Engineer: What is the target, and where does the binder sit on it?

Analyst: It is a MarR family transcriptional regulator from Prosthecochloris, possibly just one domain of it. The site is mostly strands, with neighboring loop and helix residues, and mixes nonpolar and charged side chains. All structures and binding effects here come from computation, not measurement.

Engineer: The target sequence is: MTRYTIEKHVIYRFEEALDTGVVFHAHRKKAMMISVFTCMVLSLLDDTPLSPGEISYRTGIESSEVENIIEILVREHYVQACCRSDNHEN

The starting design, a helical minibinder of 89 residues, is: NASKEQQIEAIKALLELIDEALARPEGEEGSGEEGAMLMVAIVMLFPDDEEKRLSYVASLPSANESEAREIAREMKRLLEEKLEELESQ

This is the structural model for those sequences.
């Protein structure tokens, strides 16, 4: 079971009136427009490392869609895999 | 403290991106990320003013290149003011 966490130096916001959001990586100087589902995933990972299954359970988003969202966020360097089942810093 | 440091870090990065966009000659294609960059700036500048955020966002699709550059210059000025405020605390 792989858990993921939000990268450092990443900020994100969702604008409900526009049904759209944005994520920004300050060190990479990259920004991307995001959906409400992607914002929900980021907000959970900002709070604690979670697996795609745990995210799907909490959000009700289909597991395959959560996995697709995570894949994009990892590829674009907004999220990273946490290789341990416990906190890295213990 | 890390939240204040993250804001300073993000503002500095945004200012660099705005300068790069403004340095491009008029008519030259941008990177394609300018809209998202300006949205980040708007959200950072006006976190508690939804009406102002929506006003800026609503004006972007209809802005010609000259108008978009003026919005970018205004965002730069406001970000510089916010950066000064944060660094003086």
């Amino acid at each position: 079971m792989t858990r993921y966490t939000i990268e450092k130096h990443v900020i994100y916001r969702f604008e409900e009136a526009l049904d759209t959001g944005v994520v920004f990586h300050a060190h990479r100087k990259k920004a991307m427009m995001i959906s409400v589902f992607t914002c929900m995933v980021l907000s959970l990972l900002d709070d604690t490392p979670l697996s795609p299954g745990e995210i799907s359970y909490r959000t009700g988003i289909e597991s395959s869609e959560v996995e697709n969202i995570i894949e994009i966020l990892v590829r674009e360097h907004y999220v990273q895999a946490c290789c341990r089942s416990d906190n890295h810093e213990n | 403290n890390a939240s204040k440091e993250q804001q300073i870090e993000a503002i500095k990065a945004l200012l660099e991106l705005i300068d790069e966009a403004l340095a491009r000659p008029e008519g030259e294609e941008g990177s394609g990320e300018e809209g998202a960059m300006l949205m980040v700036a708007i959200v950072m500048l006006f976190p508690d003013d939804e009406e102002k955020r929506l006003s800026y966002v609503a004006s972007l699709p209809s802005a010609n290149e000259s108008e978009a550059r003026e919005i970018a210059r205004e965002m730069k000025r406001l970000l510089e003011e916010k950066l000064e405020e944060l660094e003086s605390q």

What does K to P at position 4 of the binder do?

Analyst: Computed binding is essentially unchanged. Neither lysine nor proline keeps contact with the target from this spot early in helix 1, where proline tends to disturb a helix least. The starting design stays.

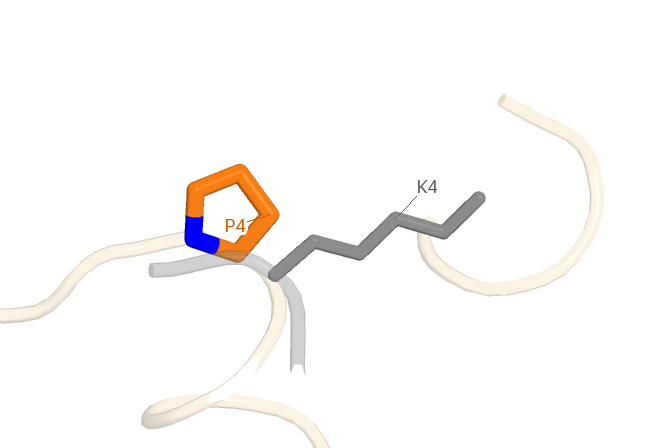
K to P at position 4, with no target residue near enough to draw; close-ups show the old side chain in gray, the new one in orange and target residues in blue. Dashes in these pictures mark polar contacts in a single prediction; the text goes by what most predictions agree on, which may be fewer bonds.

Engineer: What about V to Y at position 40, in helix 2?

Analyst: That is a large predicted loss. Valine rests against target V22 and F24. Tyrosine keeps these and reaches target I11, but binder M44 loses I11 and binder E9 stops resting on target H27. The ring probably takes more room than this spot offers.

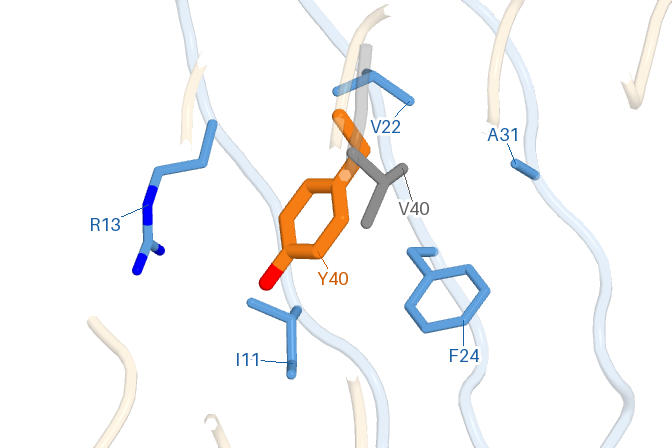
V to Y at position 40, with target I11, R13, V22, F24 and A31.

Engineer: And L to R at position 14, in helix 1?

Analyst: The calculation strongly disfavors it. Leucine lies against target F24, while the arginine design cannot be placed reliably, so its contacts are unknown. Burying a charge at that nonpolar contact may be the cost.

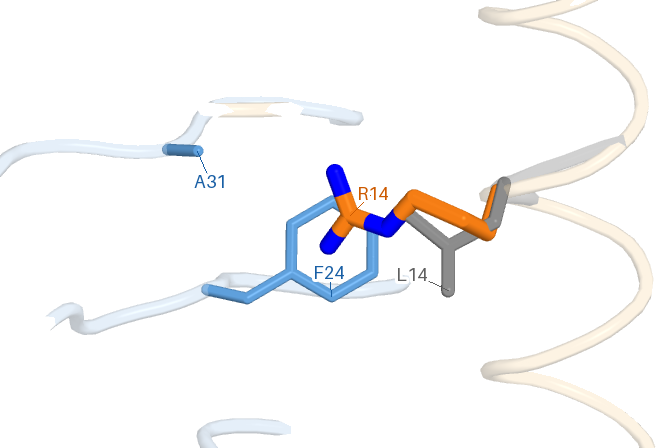
L to R at position 14, overlaid on the earlier design's pose, with target F24 and A31.

Engineer: How does L to M at position 17 fare?

Analyst: It is predicted to bind about as well. Methionine, similarly nonpolar, meets target F24 and K29 just as leucine does. Leucine stays.

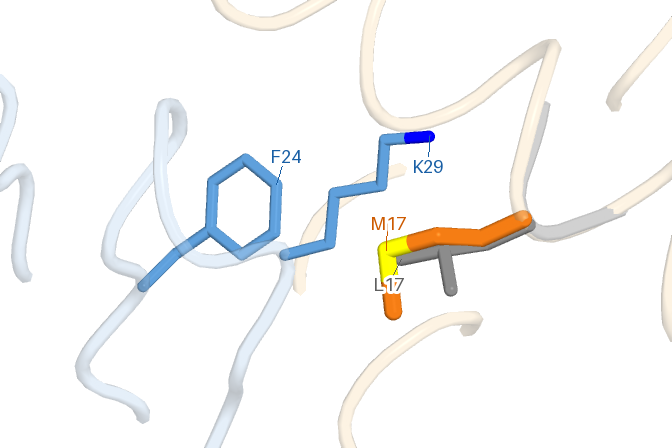
L to M at position 17, with target F24 and K29.

Engineer: And L to K at position 17?

Analyst: Computed binding again holds level. Lysine keeps target K29 but lets go of F24. Binder A13 also loses F24 and M44 loses target I11, while binder M37 picks up F24 and E33 hydrogen bonds to the target's A31 backbone. These changes may offset one another, and the substitution is not kept.

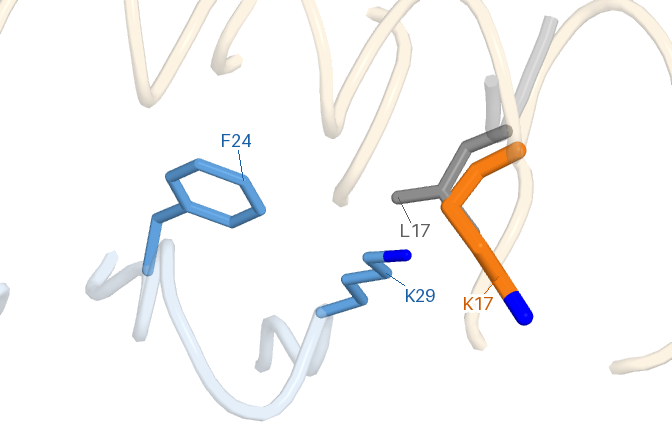
L to K at position 17, with target F24 and K29.

Engineer: What happens with M to I at position 44, in helix 2?

Analyst: Computed binding goes up, making this the best design so far. Both side chains touch target I11, but now binder A2 and Q6 do too. Binder M37 gains target F24, while L54 loses target E15. The more compact isoleucine may let the start of the binder settle closer to the strand.

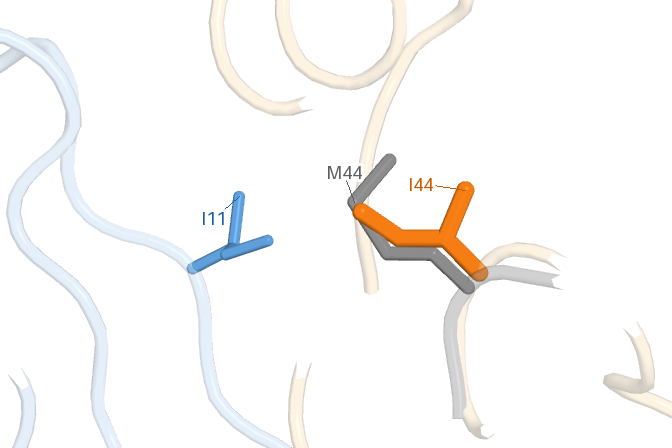
M to I at position 44, with target I11.

Engineer: With I44 carried forward, what about N to S at position 1?

Analyst: There is no real predicted change. The terminal asparagine only grazes target Y12 and D46. Serine makes no lasting contact, and binder A2 slips off target I11, apparently at little cost. Asparagine stays.

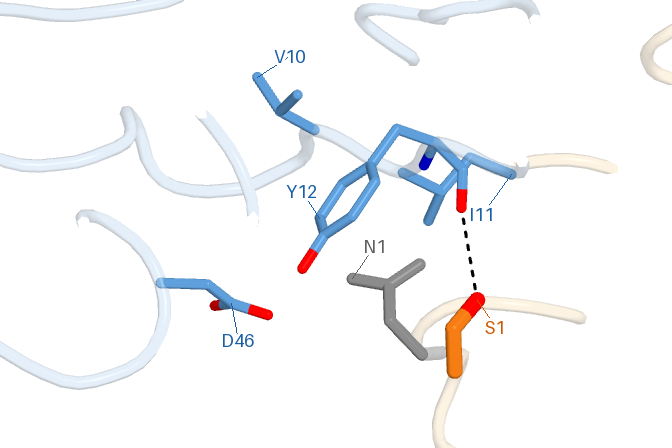
N to S at position 1, with target V10, I11, Y12 and D46.

Engineer: How does V to Y at position 40 do alongside I44?

Analyst: It is predicted to bind far worse here too. Tyrosine extends beyond target V22 and F24 to I11 and R13. Meanwhile binder M37 loses target K30 and A31, and the binder's P47 backbone loses its hydrogen bond to target R13. Touching more residues seems not to help when the bulk displaces neighbors.

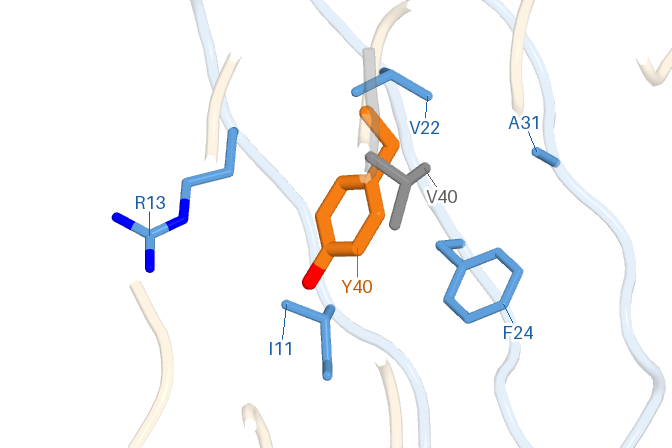
V to Y at position 40 in the I44 design, with target I11, R13, V22, F24 and A31.

Engineer: What about A to F at position 13, in helix 1?

Analyst: Computed binding drops sharply. Alanine nestles against target F24, A26 and K29. With phenylalanine, no dependable arrangement of the complex emerges, so crowding by the ring is only an inference.

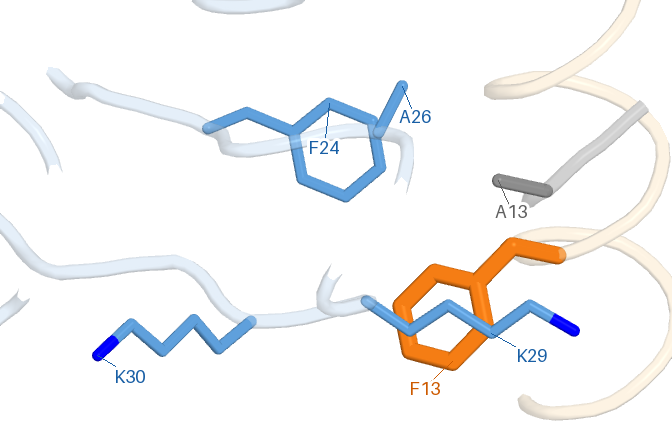
A to F at position 13, with target F24, A26, K29 and K30.

Engineer: And A to K at position 13?

Analyst: This is another large predicted loss, and the binder's placement is again uncertain. Lysine is flexible, but much longer than alanine, and it would bring a positive charge near target K29.

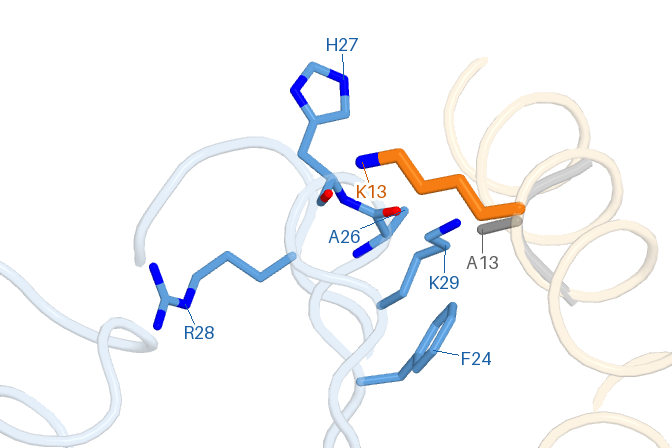
A to K at position 13, overlaid on the earlier design's pose, with target F24, A26, H27, R28 and K29.

Engineer: What does N to V at position 1 do?

Analyst: The calculation shows no preference. Asparagine's faint contact with target Y12 and D46 disappears, and valine finds no steady partner. That light touch seems to contribute little, and the design stays as it is.

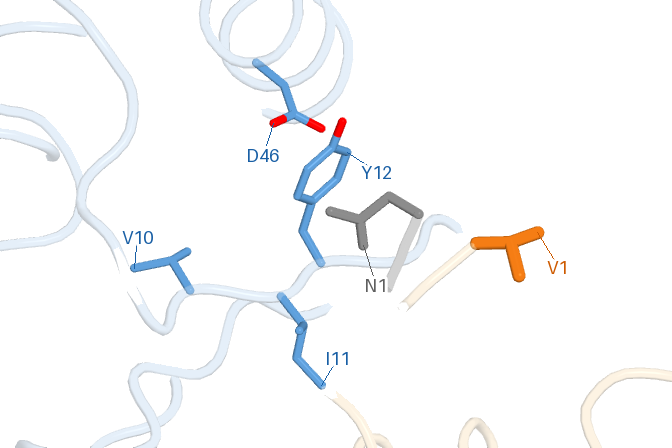
N to V at position 1, with target V10, I11, Y12 and D46.

Engineer: And Q to L at position 6, in helix 1?

Analyst: A predicted gain makes this the best design so far. Glutamine touches target I11, whereas leucine lies against both I11 and H9. Binder N1 also gains a hydrogen bond to the target's V10 backbone. A nonpolar side chain plausibly covers I11 better than a polar amide does.

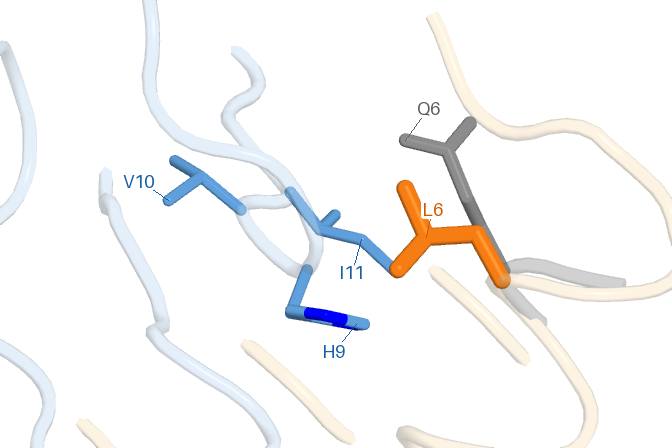
Q to L at position 6, with target H9, V10 and I11.

Engineer: With L6 and I44 in place, what about A to L at position 13?

Analyst: It is heavily disfavored by the calculation. Leucine retains target A26 and K29 but loses alanine's contact with F24. Aromatic, charged and aliphatic replacements all do badly here, which points to size as the shared problem.

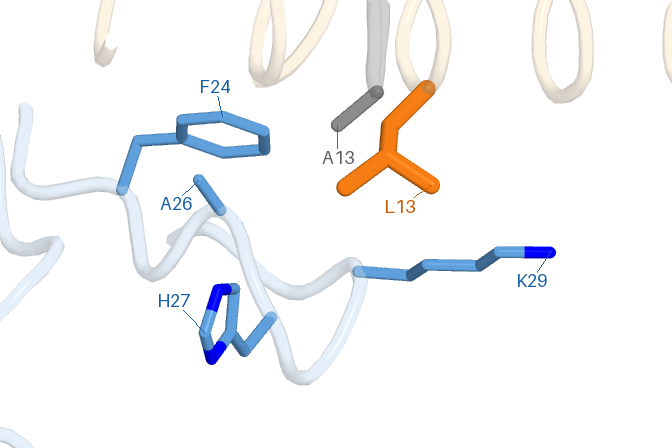
A to L at position 13, with target F24, A26, H27 and K29.

Engineer: How about A to V at position 36, in helix 2?

Analyst: Computed binding hardly moves. Alanine touches target A31 and M33, and valine adds M32. There seems to be room for a slightly larger side chain but no reward, so alanine stays.

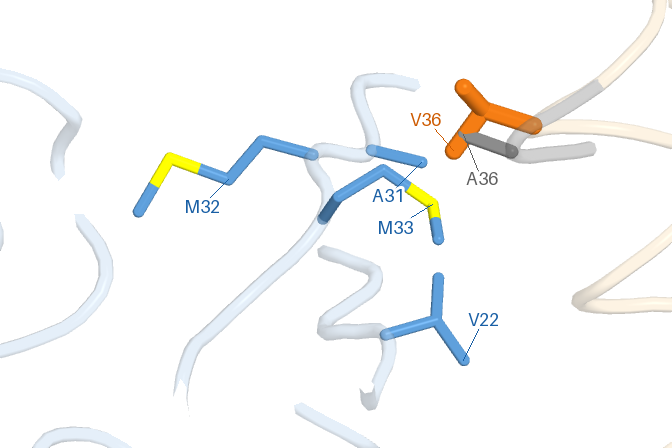
A to V at position 36, with target V22, A31, M32 and M33.

Engineer: And E to D at position 33, in the same helix?

Analyst: The prediction is neutral. Glutamate forms a salt bridge with target K30, while the shorter aspartate hydrogen bonds to the target's A31 backbone instead. One polar contact apparently stands in for the other. Glutamate stays.

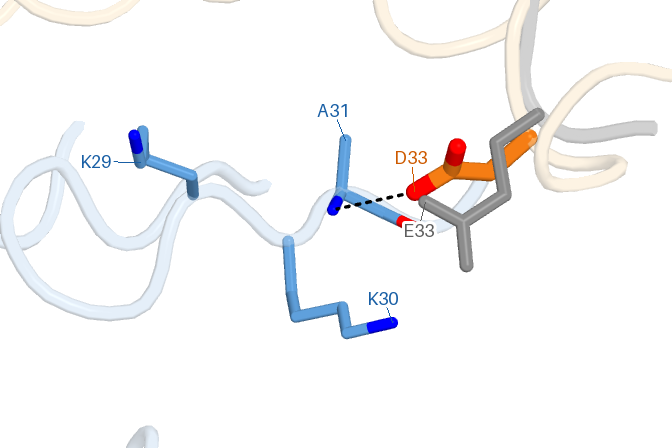
E to D at position 33, with target K29, K30 and A31.

Engineer: What comes of M to Y at position 37?

Analyst: Neither a gain nor a loss is predicted. Methionine lies against target F24, K30 and A31. Tyrosine keeps F24 and A31, and trades K30 for a hydrogen bond to the target's K29 backbone. This part of helix 2 appears to have space for a ring, though methionine is retained.

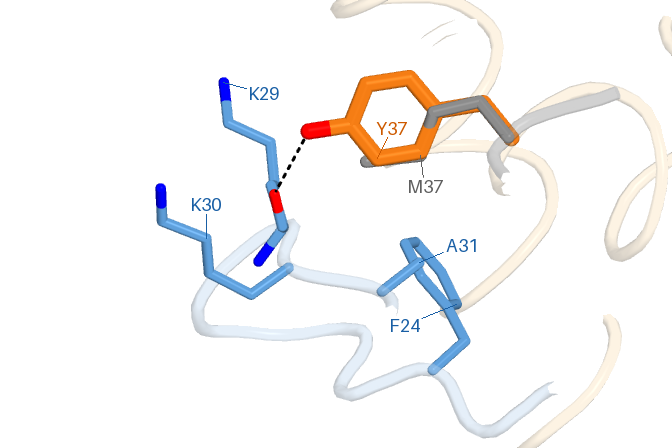
M to Y at position 37, with target F24, K29, K30 and A31.

Engineer: What about A to D at position 10, in helix 1?

Analyst: That design is predicted to bind worse. Alanine touches target F24. Aspartate leaves it, hydrogen bonding to target H9 and touching I11 and A26. Binder M39 and I44 gain contacts, but N1 loses its hydrogen bonds to the target's V10 and Y12 backbone. A carboxylate probably sits poorly among these largely nonpolar neighbors.

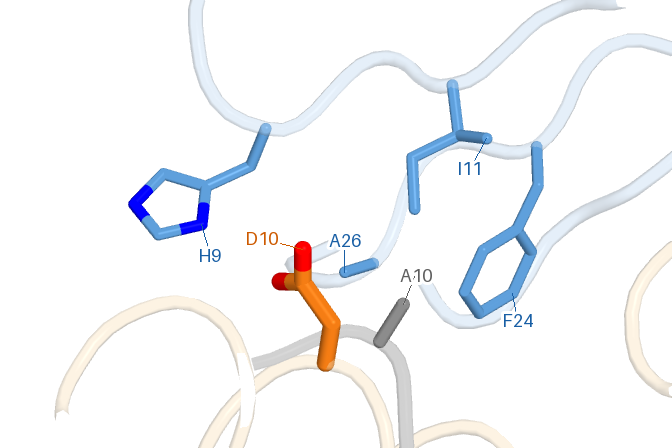
A to D at position 10, with target H9, I11, F24 and A26.

Engineer: And E to W at position 16, further along that helix?

Analyst: Computed binding stays about the same. Glutamate's salt bridge with target K29 gives way to tryptophan resting against that lysine. Lysine offers both a charged tip and a hydrocarbon stem, which may explain why either partner serves. Glutamate stays.

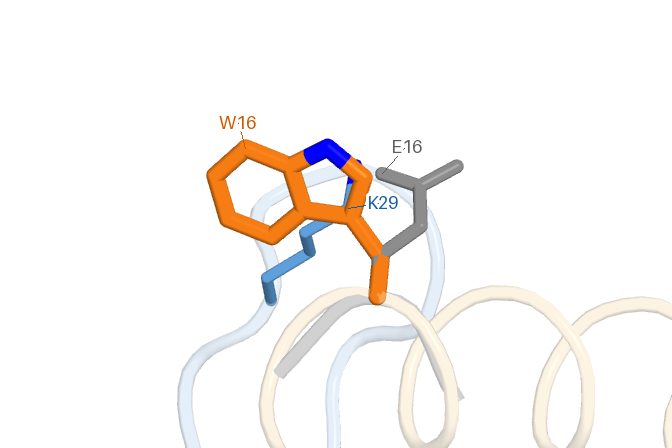
E to W at position 16, with target K29.

Engineer: What does P to S at position 47, in the loop after helix 2, do?

Analyst: It comes out about even in the calculation. Proline's backbone hydrogen bonds to target R13, which serine only brushes, and the binder shifts position. Binder M37 gains target M32 and M33, and A41 gains target V22. In exchange, binder N1 loses its hydrogen bonds to the target backbone and E33 loses its salt bridge with target K30. These may balance out, and proline stays.

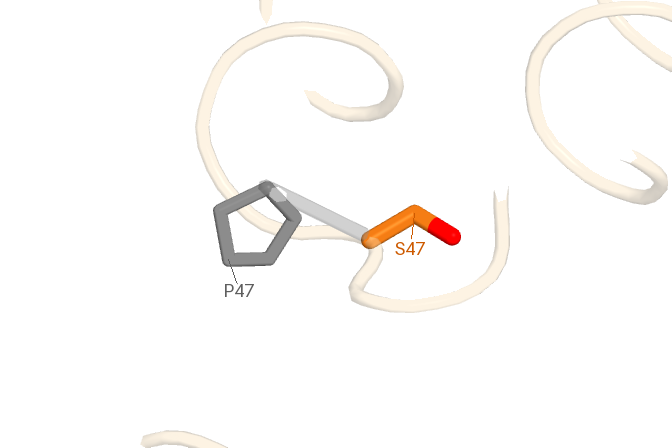
P to S at position 47, with the old binder overlaid on the new pose and no target residue near enough to draw.

Engineer: Which design is best overall?

Analyst: The one with M to I at position 44 and Q to L at position 6. It is predicted to bind far better than the start, with a confidently modelled interface. I44 has no steady target contact in that model, so its benefit may be indirect.

Its sequence is: NASKELQIEAIKALLELIDEALARPEGEEGSGEEGAMLMVAIVILFPDDEEKRLSYVASLPSANESEAREIAREMKRLLEEKLEELESQ

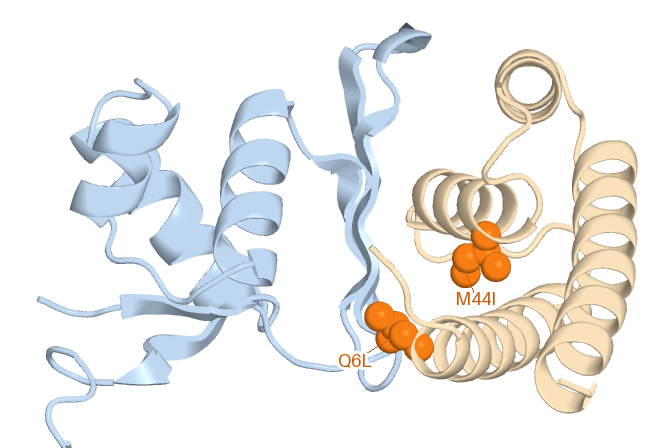
The final complex, with the target in pale blue, the binder in pale orange and the side chains that differ from the start as orange spheres.

Engineer: So what does this target want from a binder?

Analyst: The predictions favor a close nonpolar fit around target F24 and V22: alanine at binder positions 10 and 13, leucine at 14 and valine at 40. Near target I11, they favor leucine at 6 and isoleucine at 44. Binder M39, L54 and V57 also meet target L18, and R53 pairs with target E15, though no substitution tests them.

Binder positions 16, 17, 33, 36 and 37, facing the target stretch from K29 to M33, accept the alternatives tried without a predicted gain, as do 1, 4 and 47. The calculation argues against larger side chains at 13, tyrosine at 40, and charges such as aspartate at 10 or arginine at 14.